# Mutating a nanobody against glutaredoxin 4

The target is glutaredoxin 4 from Buchnera aphidicola subsp. Schizaphis graminum: MNVIEKIERQIKDNIILIYMKGTPQSPSCGFSAQAVQALSICGEKFAYVDILENLDIRKELPRYANWPTFPQLWIKGELIGGCSIILEMLENGELKKIISNAVLNSK

The starting nanobody, numbered sequentially like the target: QVQLVESGGGLVQPGGSLRLSCAASGSDIFRHYVGWYRQAPGEQRESVASMYGRSLTVYADSVKGRFTISRDNAKNTVALQMNSLKPEDTAVYYCHAMQVEGGGLNYYWGQGTQVTVSS

A model of the two together, with the target as the first chain:
Amino acid sequence: MNVIEKIERQIKDNIILIYMKGTPQSPSCGFSAQAVQALSICGEKFAYVDILENLDIRKELPRYANWPTFPQLWIKGELIGGCSIILEMLENGELKKIISNAVLNSK
Amino acid sequence: QVQLVESGGGLVQPGGSLRLSCAASGSDIFRHYVGWYRQAPGEQRESVASMYGRSLTVYADSVKGRFTISRDNAKNTVALQMNSLKPEDTAVYYCHAMQVEGGGLNYYWGQGTQVTVSS
Repeated sequence: MNVIEKIERQIKDNIILIYMKGTPQSPSCGFSAQAVQALSICGEKFAYVDILENLDIRKELPRYANWPTFPQLWIKGELIGGCSIILEMLENGELKKIISNAVLNSK
Repeated sequence: QVQLVESGGGLVQPGGSLRLSCAASGSDIFRHYVGWYRQAPGEQRESVASMYGRSLTVYADSVKGRFTISRDNAKNTVALQMNSLKPEDTAVYYCHAMQVEGGGLNYYWGQGTQVTVSS
């Protein structure tokens, strides 16, 4: 399975997915740490991919998404954004709404 | 240079409907995010409806069930269908987009279109 097919399966199979440096328990950069913390406040489970352990994805996802940075938050197969967008959505209340709606509509 | 232009505002009675449109001068401007904000006199600008990617939408609680954001890819436009309008919906409505270009995040705002709901 090539890298593009792997990415497409990951974003299809996971309602809430973050591509990040490190893990939620041990983030490897400040942007990934802030993004994961914001996501954790929303109270729903989420999947992750540590791009430091997945160099093929780290190389190809920015081209695939047309989004050059990590972290990247994906919900129901759609790219939401990176750290600054995630934090803005937390502050204005949209993050919790989009996450709650995504989980409810998948049940 | 990218420009966003809103249209479709006007004066309408309570319970009426309006359809706002936002046109972009460049292709792919609405690819990642497009939203509608509104600002009433003396108020801060607030998010009304947002679309992430192709179909993932979020609405303010005050408009949920009455407003619908949609995309027309053939016309490169985004619309806000506003039904069951109330005086509280009176505001200037702005189209907003965010896009990654050249390694950076770019923000675009339209000039706004006035919506007035009055008996």

All structures and binding changes here were predicted by computer rather than measured.

## Y52F

Y52F presumably made the binder far inferior to the starting design, which remained the current lead. In CDR2, Y52 had packed against the target's I80, M89 and I98 and hydrogen-bonded to its E94. Phenylalanine keeps the ring but lacks the hydroxyl, and the variant had no reliable pose, suggesting that this hydrogen bond mattered.

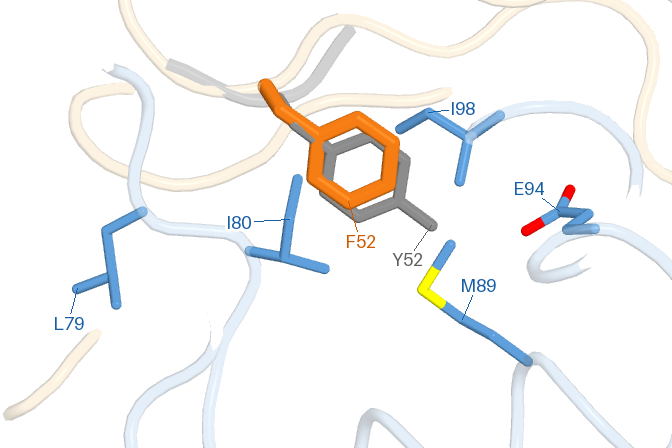
Y52F near target I80, M89, E94 and I98, with the old side chain gray, the new one orange and target residues blue. The close-ups each come from a single predicted structure, whose polar contacts are dashed; the text follows the consensus of the predictions, so the two can differ.

## G53P, S55R and V100T

This variant was predicted to perform far worse than the current lead and was dropped. G53 and S55 in CDR2 had only grazed the target strand around E78, while V100 in CDR3 had rested on target W67 and P68. Proline restricts a backbone and threonine adds polarity, but no dependable pose emerged, and no single mutation could be blamed.

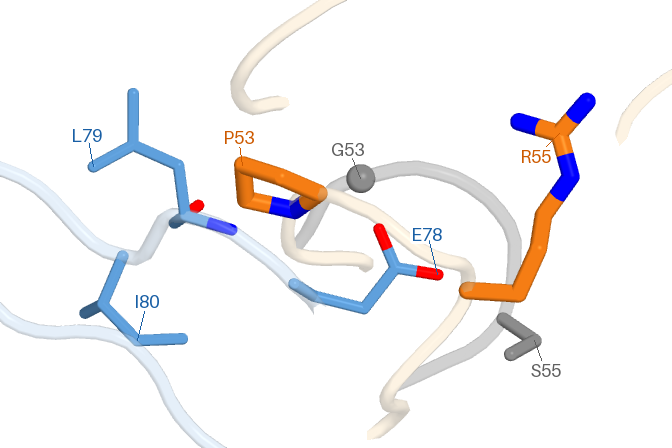
G53P and S55R, overlaid on the earlier pose, near target E78, L79 and I80.

## Y33R

The modelled interface for Y33R was better than that of the current lead, and the mutation was carried forward. Y33 in CDR1 had made no consistent contact, whereas arginine formed a salt bridge with E88 on a target helix. A long, positive side chain plausibly suited this acidic patch.

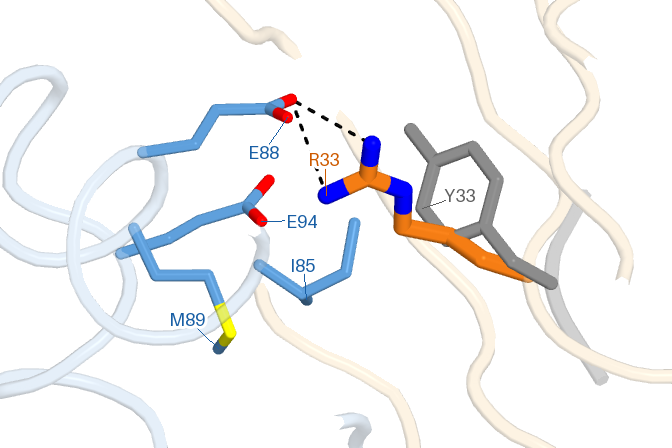
Y33R with target I85, E88, M89 and E94.

## Y52L, V100F and Y107F

Together, these mutations presumably left the binder far weaker than the current lead, which stayed in place. Leucine could not supply Y52's hydrogen bond to target E94, and phenylalanine added bulk where V100 had met target W67 and P68. Y107 in CDR3 had only brushed the target. With no trustworthy pose, their effects could not be separated.

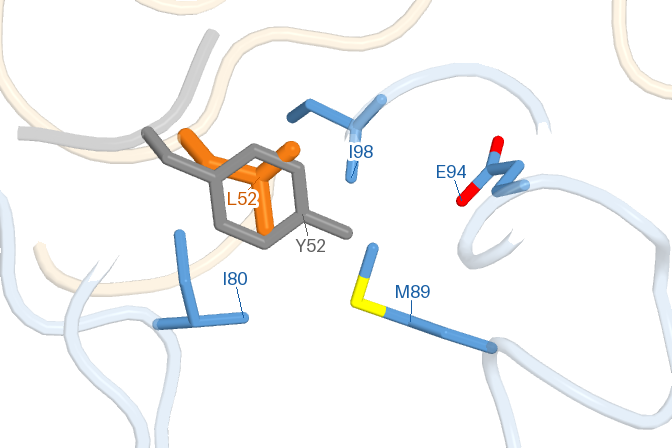
Y52L among target I80, M89, E94 and I98.

## L56I, M98V and L105I

This form was predicted to outperform the current lead and replaced it. I56 in CDR2 kept leucine's contacts with target I75, E78 and I98. In CDR3, V98 still touched target W67 and I85, while I105 stayed on W67 but traded I85 for P68.

The binder's R31 and H32 also picked up contacts with target N66, including a hydrogen bond from H32 to its backbone. The less flexible, beta-branched side chains may have settled better on these hydrophobic surfaces, though none was tested alone.

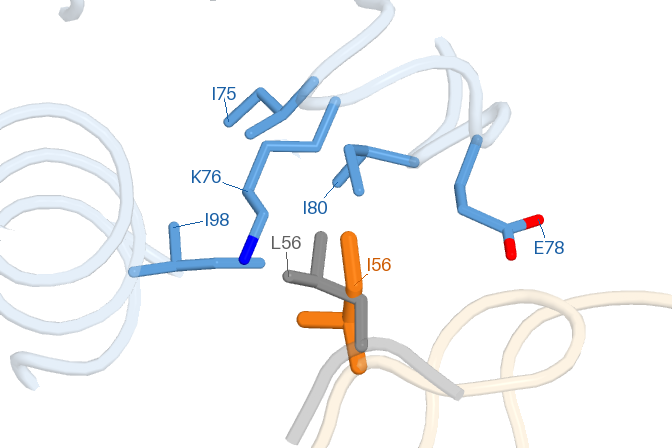
L56I beside target I75, E78, I80 and I98.

## Y52V, R54G and Y107E

The computed interface for this variant was far poorer than the current lead's, and it was discarded without a credible pose. Valine removed Y52's ring and hydroxyl. Glycine may have loosened CDR2 where R54's backbone had bonded to target E78, and glutamate put a charge where Y107 had packed on target I85. Any of these could have contributed.

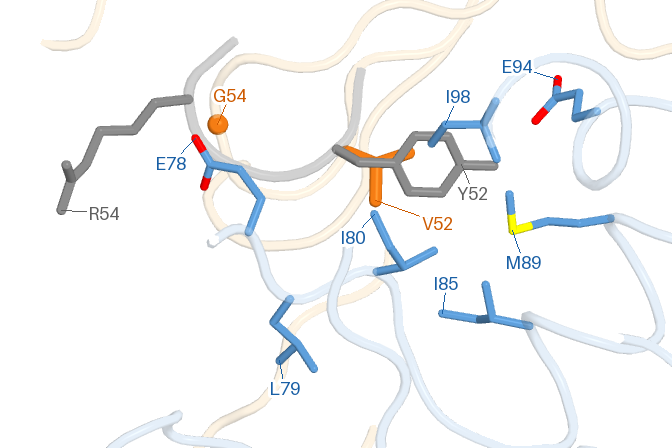
Y52V and R54G, overlaid on the earlier pose, near target E78, I80, M89 and E94.

## D28G, R33Y and S55R

These mutations presumably made the binder superior to the current lead, and all were kept. S55 had hydrogen-bonded to target E78; R55 formed a salt bridge with it and also bonded to the backbone of target K76. Restoring Y33 gave up salt bridges to target E88 and E94 but preserved packing on I85. Position 28 in CDR1 had no stable contact either way.

Elsewhere, the binder's H96 gained a hydrogen bond to target E88 and Y107 reached target S84, while V100 lost touch with target N66. Arginine's reach and charge at 55 offer an attractive explanation, but its contribution was not isolated.

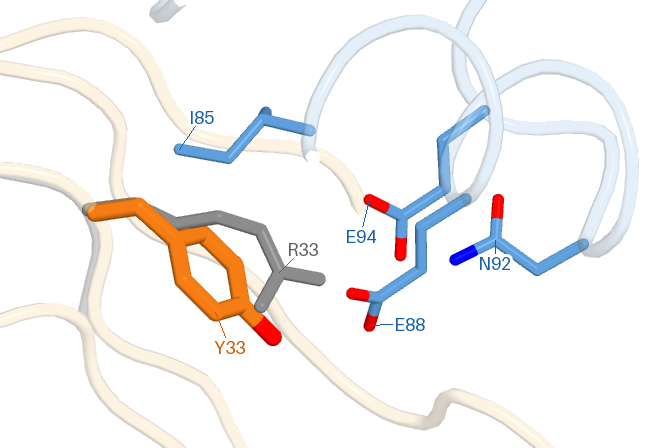
R33Y near target I85, E88, N92 and E94.

## Y52L

Against the target, Y52L alone was predicted to perform far worse than the current lead and was rejected. Leucine still packed on target I80, M89 and I98, but the hydrogen bond to E94 was gone. Hydrophobic contact by itself was apparently not enough here.

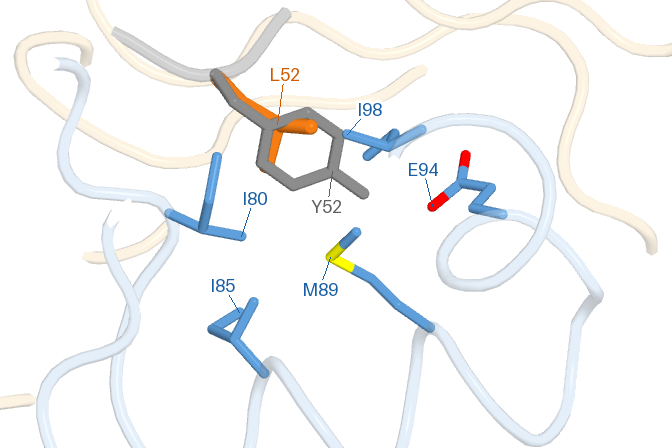
Y52L with target I80, I85, M89, E94 and I98.

## Y52H

The predicted interface for Y52H was far worse than that of the current lead, so tyrosine stayed. Histidine touched target I80 and M89 and found a hydrogen bond to I80's backbone, but lost both I98 and E94. The binder's I105 also left target T69. The shorter ring probably could not span the site as tyrosine did.

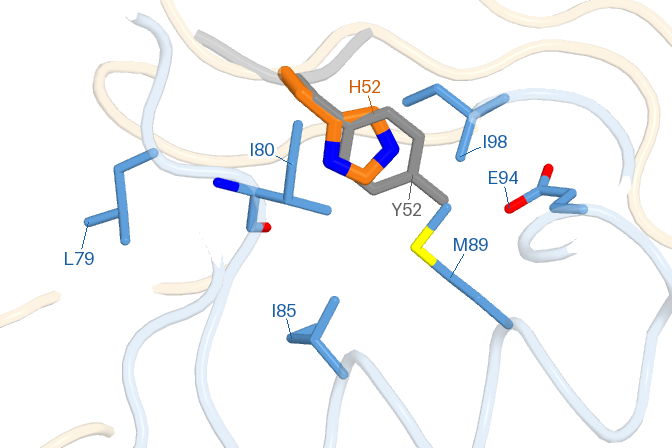
Y52H with target I80, M89, E94 and I98.

## S50R

S50R presumably made the binder much weaker than the current lead and was not kept. In CDR2, serine's hydrogen bond to target E94 gave way to salt bridges with E88 and E94. However, the framework residues Y37 and S47 lost their contacts with target N92, and V58 lost target K97, although V100 regained target N66. Arginine may have been too bulky, pairing its charge at the expense of its neighbours' fit.

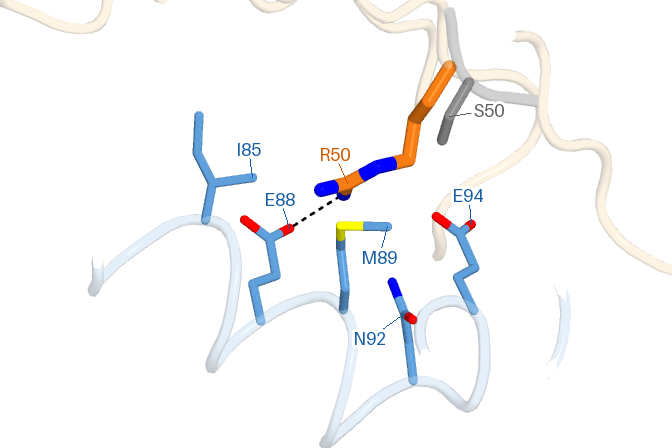
S50R near target E88, N92 and E94.

## R31D, Y52F and I105L

This form was predicted to perform worse than the current lead and was set aside. D31 lost arginine's contact with target N66, though the binder's V100 picked one up. F52 kept the hydrophobic packing without the bond to target E94, and L105 held target W67 and P68 but not T69. The setback was milder than for Y52F alone in the starting design, a difference the contacts did not explain.

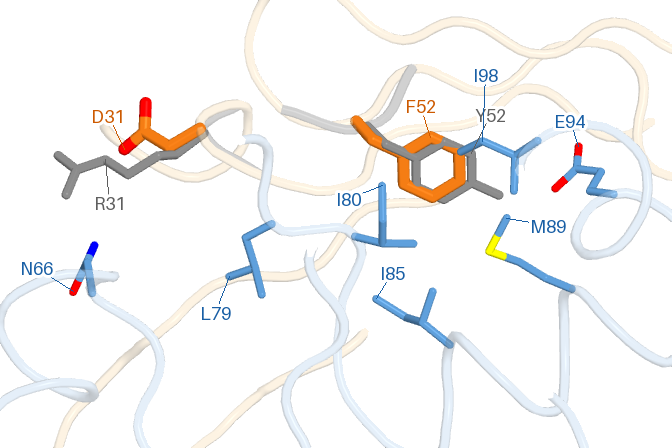
Y52F and R31D with target N66, I80, M89, E94 and I98.

## Y52F, V100I and G104N

The modelled interface for this trio fell far below the current lead's, and the lead was unchanged. No convincing pose was found. V100 had sat on target W67 and P68, and G104 in CDR3 had skimmed P68, so larger side chains might have crowded that loop. Losing Y52's hydroxyl was also a likely contributor, given the earlier results.

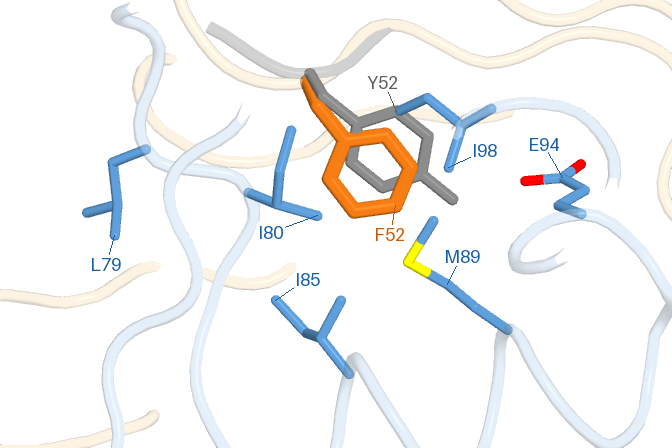
Y52F, overlaid on the earlier pose, near target I80, M89, E94 and I98.

## R31D, R54E and I105L

These mutations presumably left the binder far inferior to the current lead, and the variant, which had no reliable pose, was dropped. R31 had touched target N66, and I105 the target loop from W67 to T69. R54 had bonded to target E78 through its backbone, so glutamate there may have brought like charges together, though this was not tested separately.

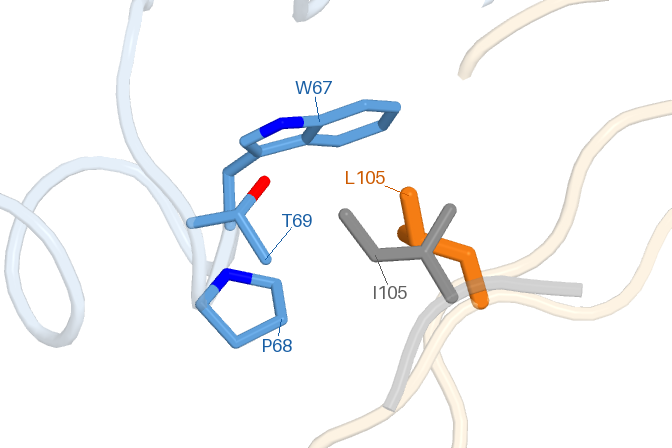
I105L beside target W67, P68 and T69.

## R31D, Y33E and I56T

This variant was predicted to fare far worse than the current lead and was discarded. The original residues had packed on target N66, on I85, and on I75, E78 and I98, respectively. Glutamate at 33 risked repulsion from target E88 and E94, and threonine made position 56 less hydrophobic. Without a dependable pose, both explanations remained guesses.

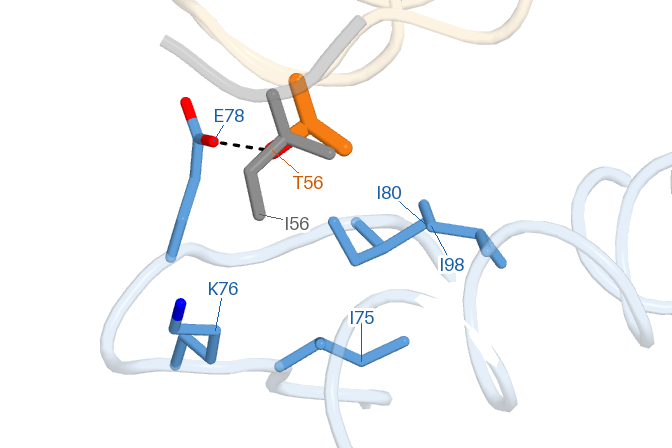
I56T near target I75, E78, I80 and I98.

## H32L, H96R and Y107F

The computed interface here was far worse than the current lead's, so none of these was retained. In CDR1, L32 still touched target W67 but could not replace histidine's hydrogen bond to the N66 backbone. In CDR3, R96 turned a hydrogen bond with target E88 into a salt bridge, F107 kept target I85 but lost S84, and I105 lost target T69. The added charge pair apparently did not make up for the losses.

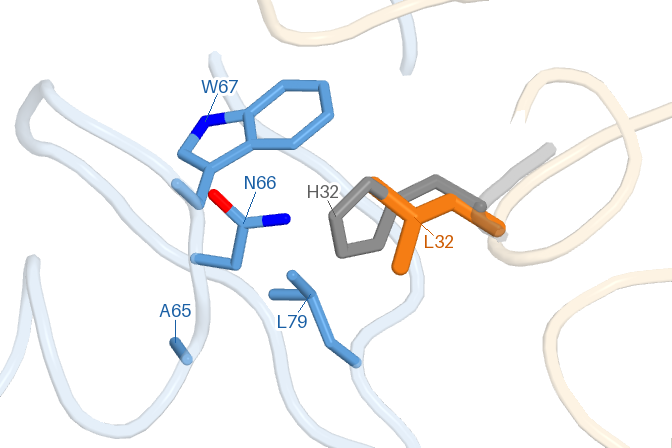
H32L with target A65, N66 and W67.

## Y52I, I56A and G103H

These mutations presumably made the binder far weaker than the current lead and were rejected. I52 kept target I80 and M89 but lost I98 and E94, while A56 hardly reached the target. H103 in CDR3 packed on target T69, where glycine had only grazed P68.

The pose shifted: the binder's Y33 gained contacts with target E88, N92 and E94, but R31 and H32 lost theirs with target N66, and R54 its bond to target E78. Shrinking two CDR2 side chains may have let the binder slip.

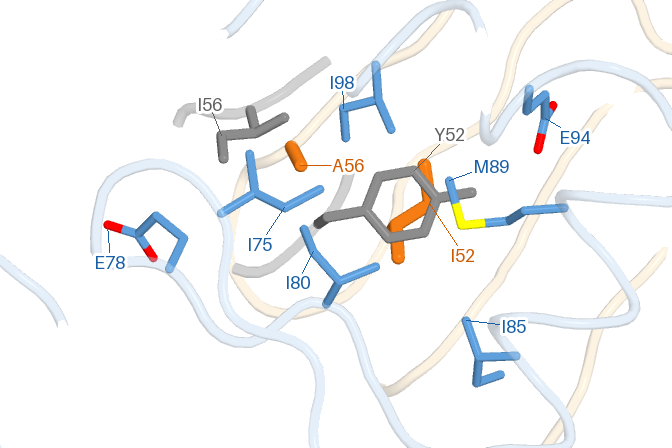
Y52I and I56A near target I75, I80, M89, E94 and I98.

## The final design

The best design came from the D28G, R33Y and S55R variant: QVQLVESGGGLVQPGGSLRLSCAASGSGIFRHYVGWYRQAPGEQRESVASMYGRRITVYADSVKGRFTISRDNAKNTVALQMNSLKPEDTAVYYCHAVQVEGGGINYYWGQGTQVTVSS

It differed from the start by D28G, S55R, L56I, M98V and L105I, with position 33 back at tyrosine. It was predicted to bind far better than the starting nanobody, with a confidently modelled interface.

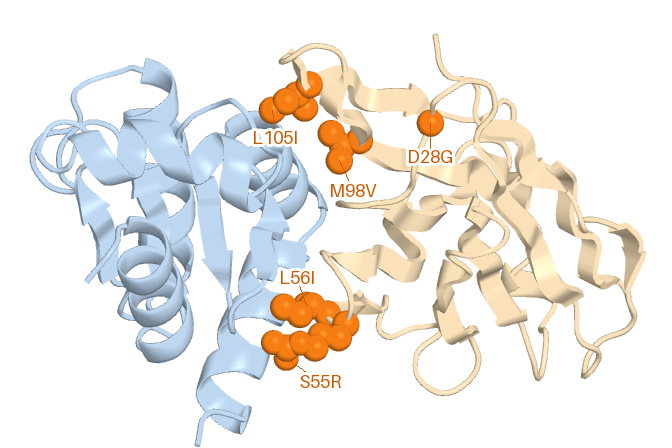
The final complex, with the target pale blue, the binder pale orange and side chains that differ from the start as orange spheres.

## What this target wants from a binder

Above all, the predictions favor tyrosine at binder position 52, its ring against target I80, M89 and I98 and its hydroxyl bonded to E94. Every variant that replaced it fared worse. Around it, they favor a small polar S50 facing target E94, hydrophobic I56 and V58 against target I98, and arginines at 54 and 55 beside target E78. The binder's Y37, S47, D61 and H96 add polar contacts along target E88, N92, E94 and K97.

At the target's loop from N66 to T69, the favored design uses R31, a hydrogen-bonding H32 and compact hydrophobic residues at 98, 100 and 105. Tyrosines at 33 and 107 cover target I85, although arginine also did well at 33. Most of these preferences rest on contacts and combined mutations, so they are less certain than those at 50 and 52.

The predictions argue against arginine at 50 and, more tentatively, against shrinking position 56 or adding acidic residues at 31, 33, 54 or 107. New salt bridges to this target's glutamates accompanied predicted gains only when the surrounding packing and hydrogen bonds largely survived.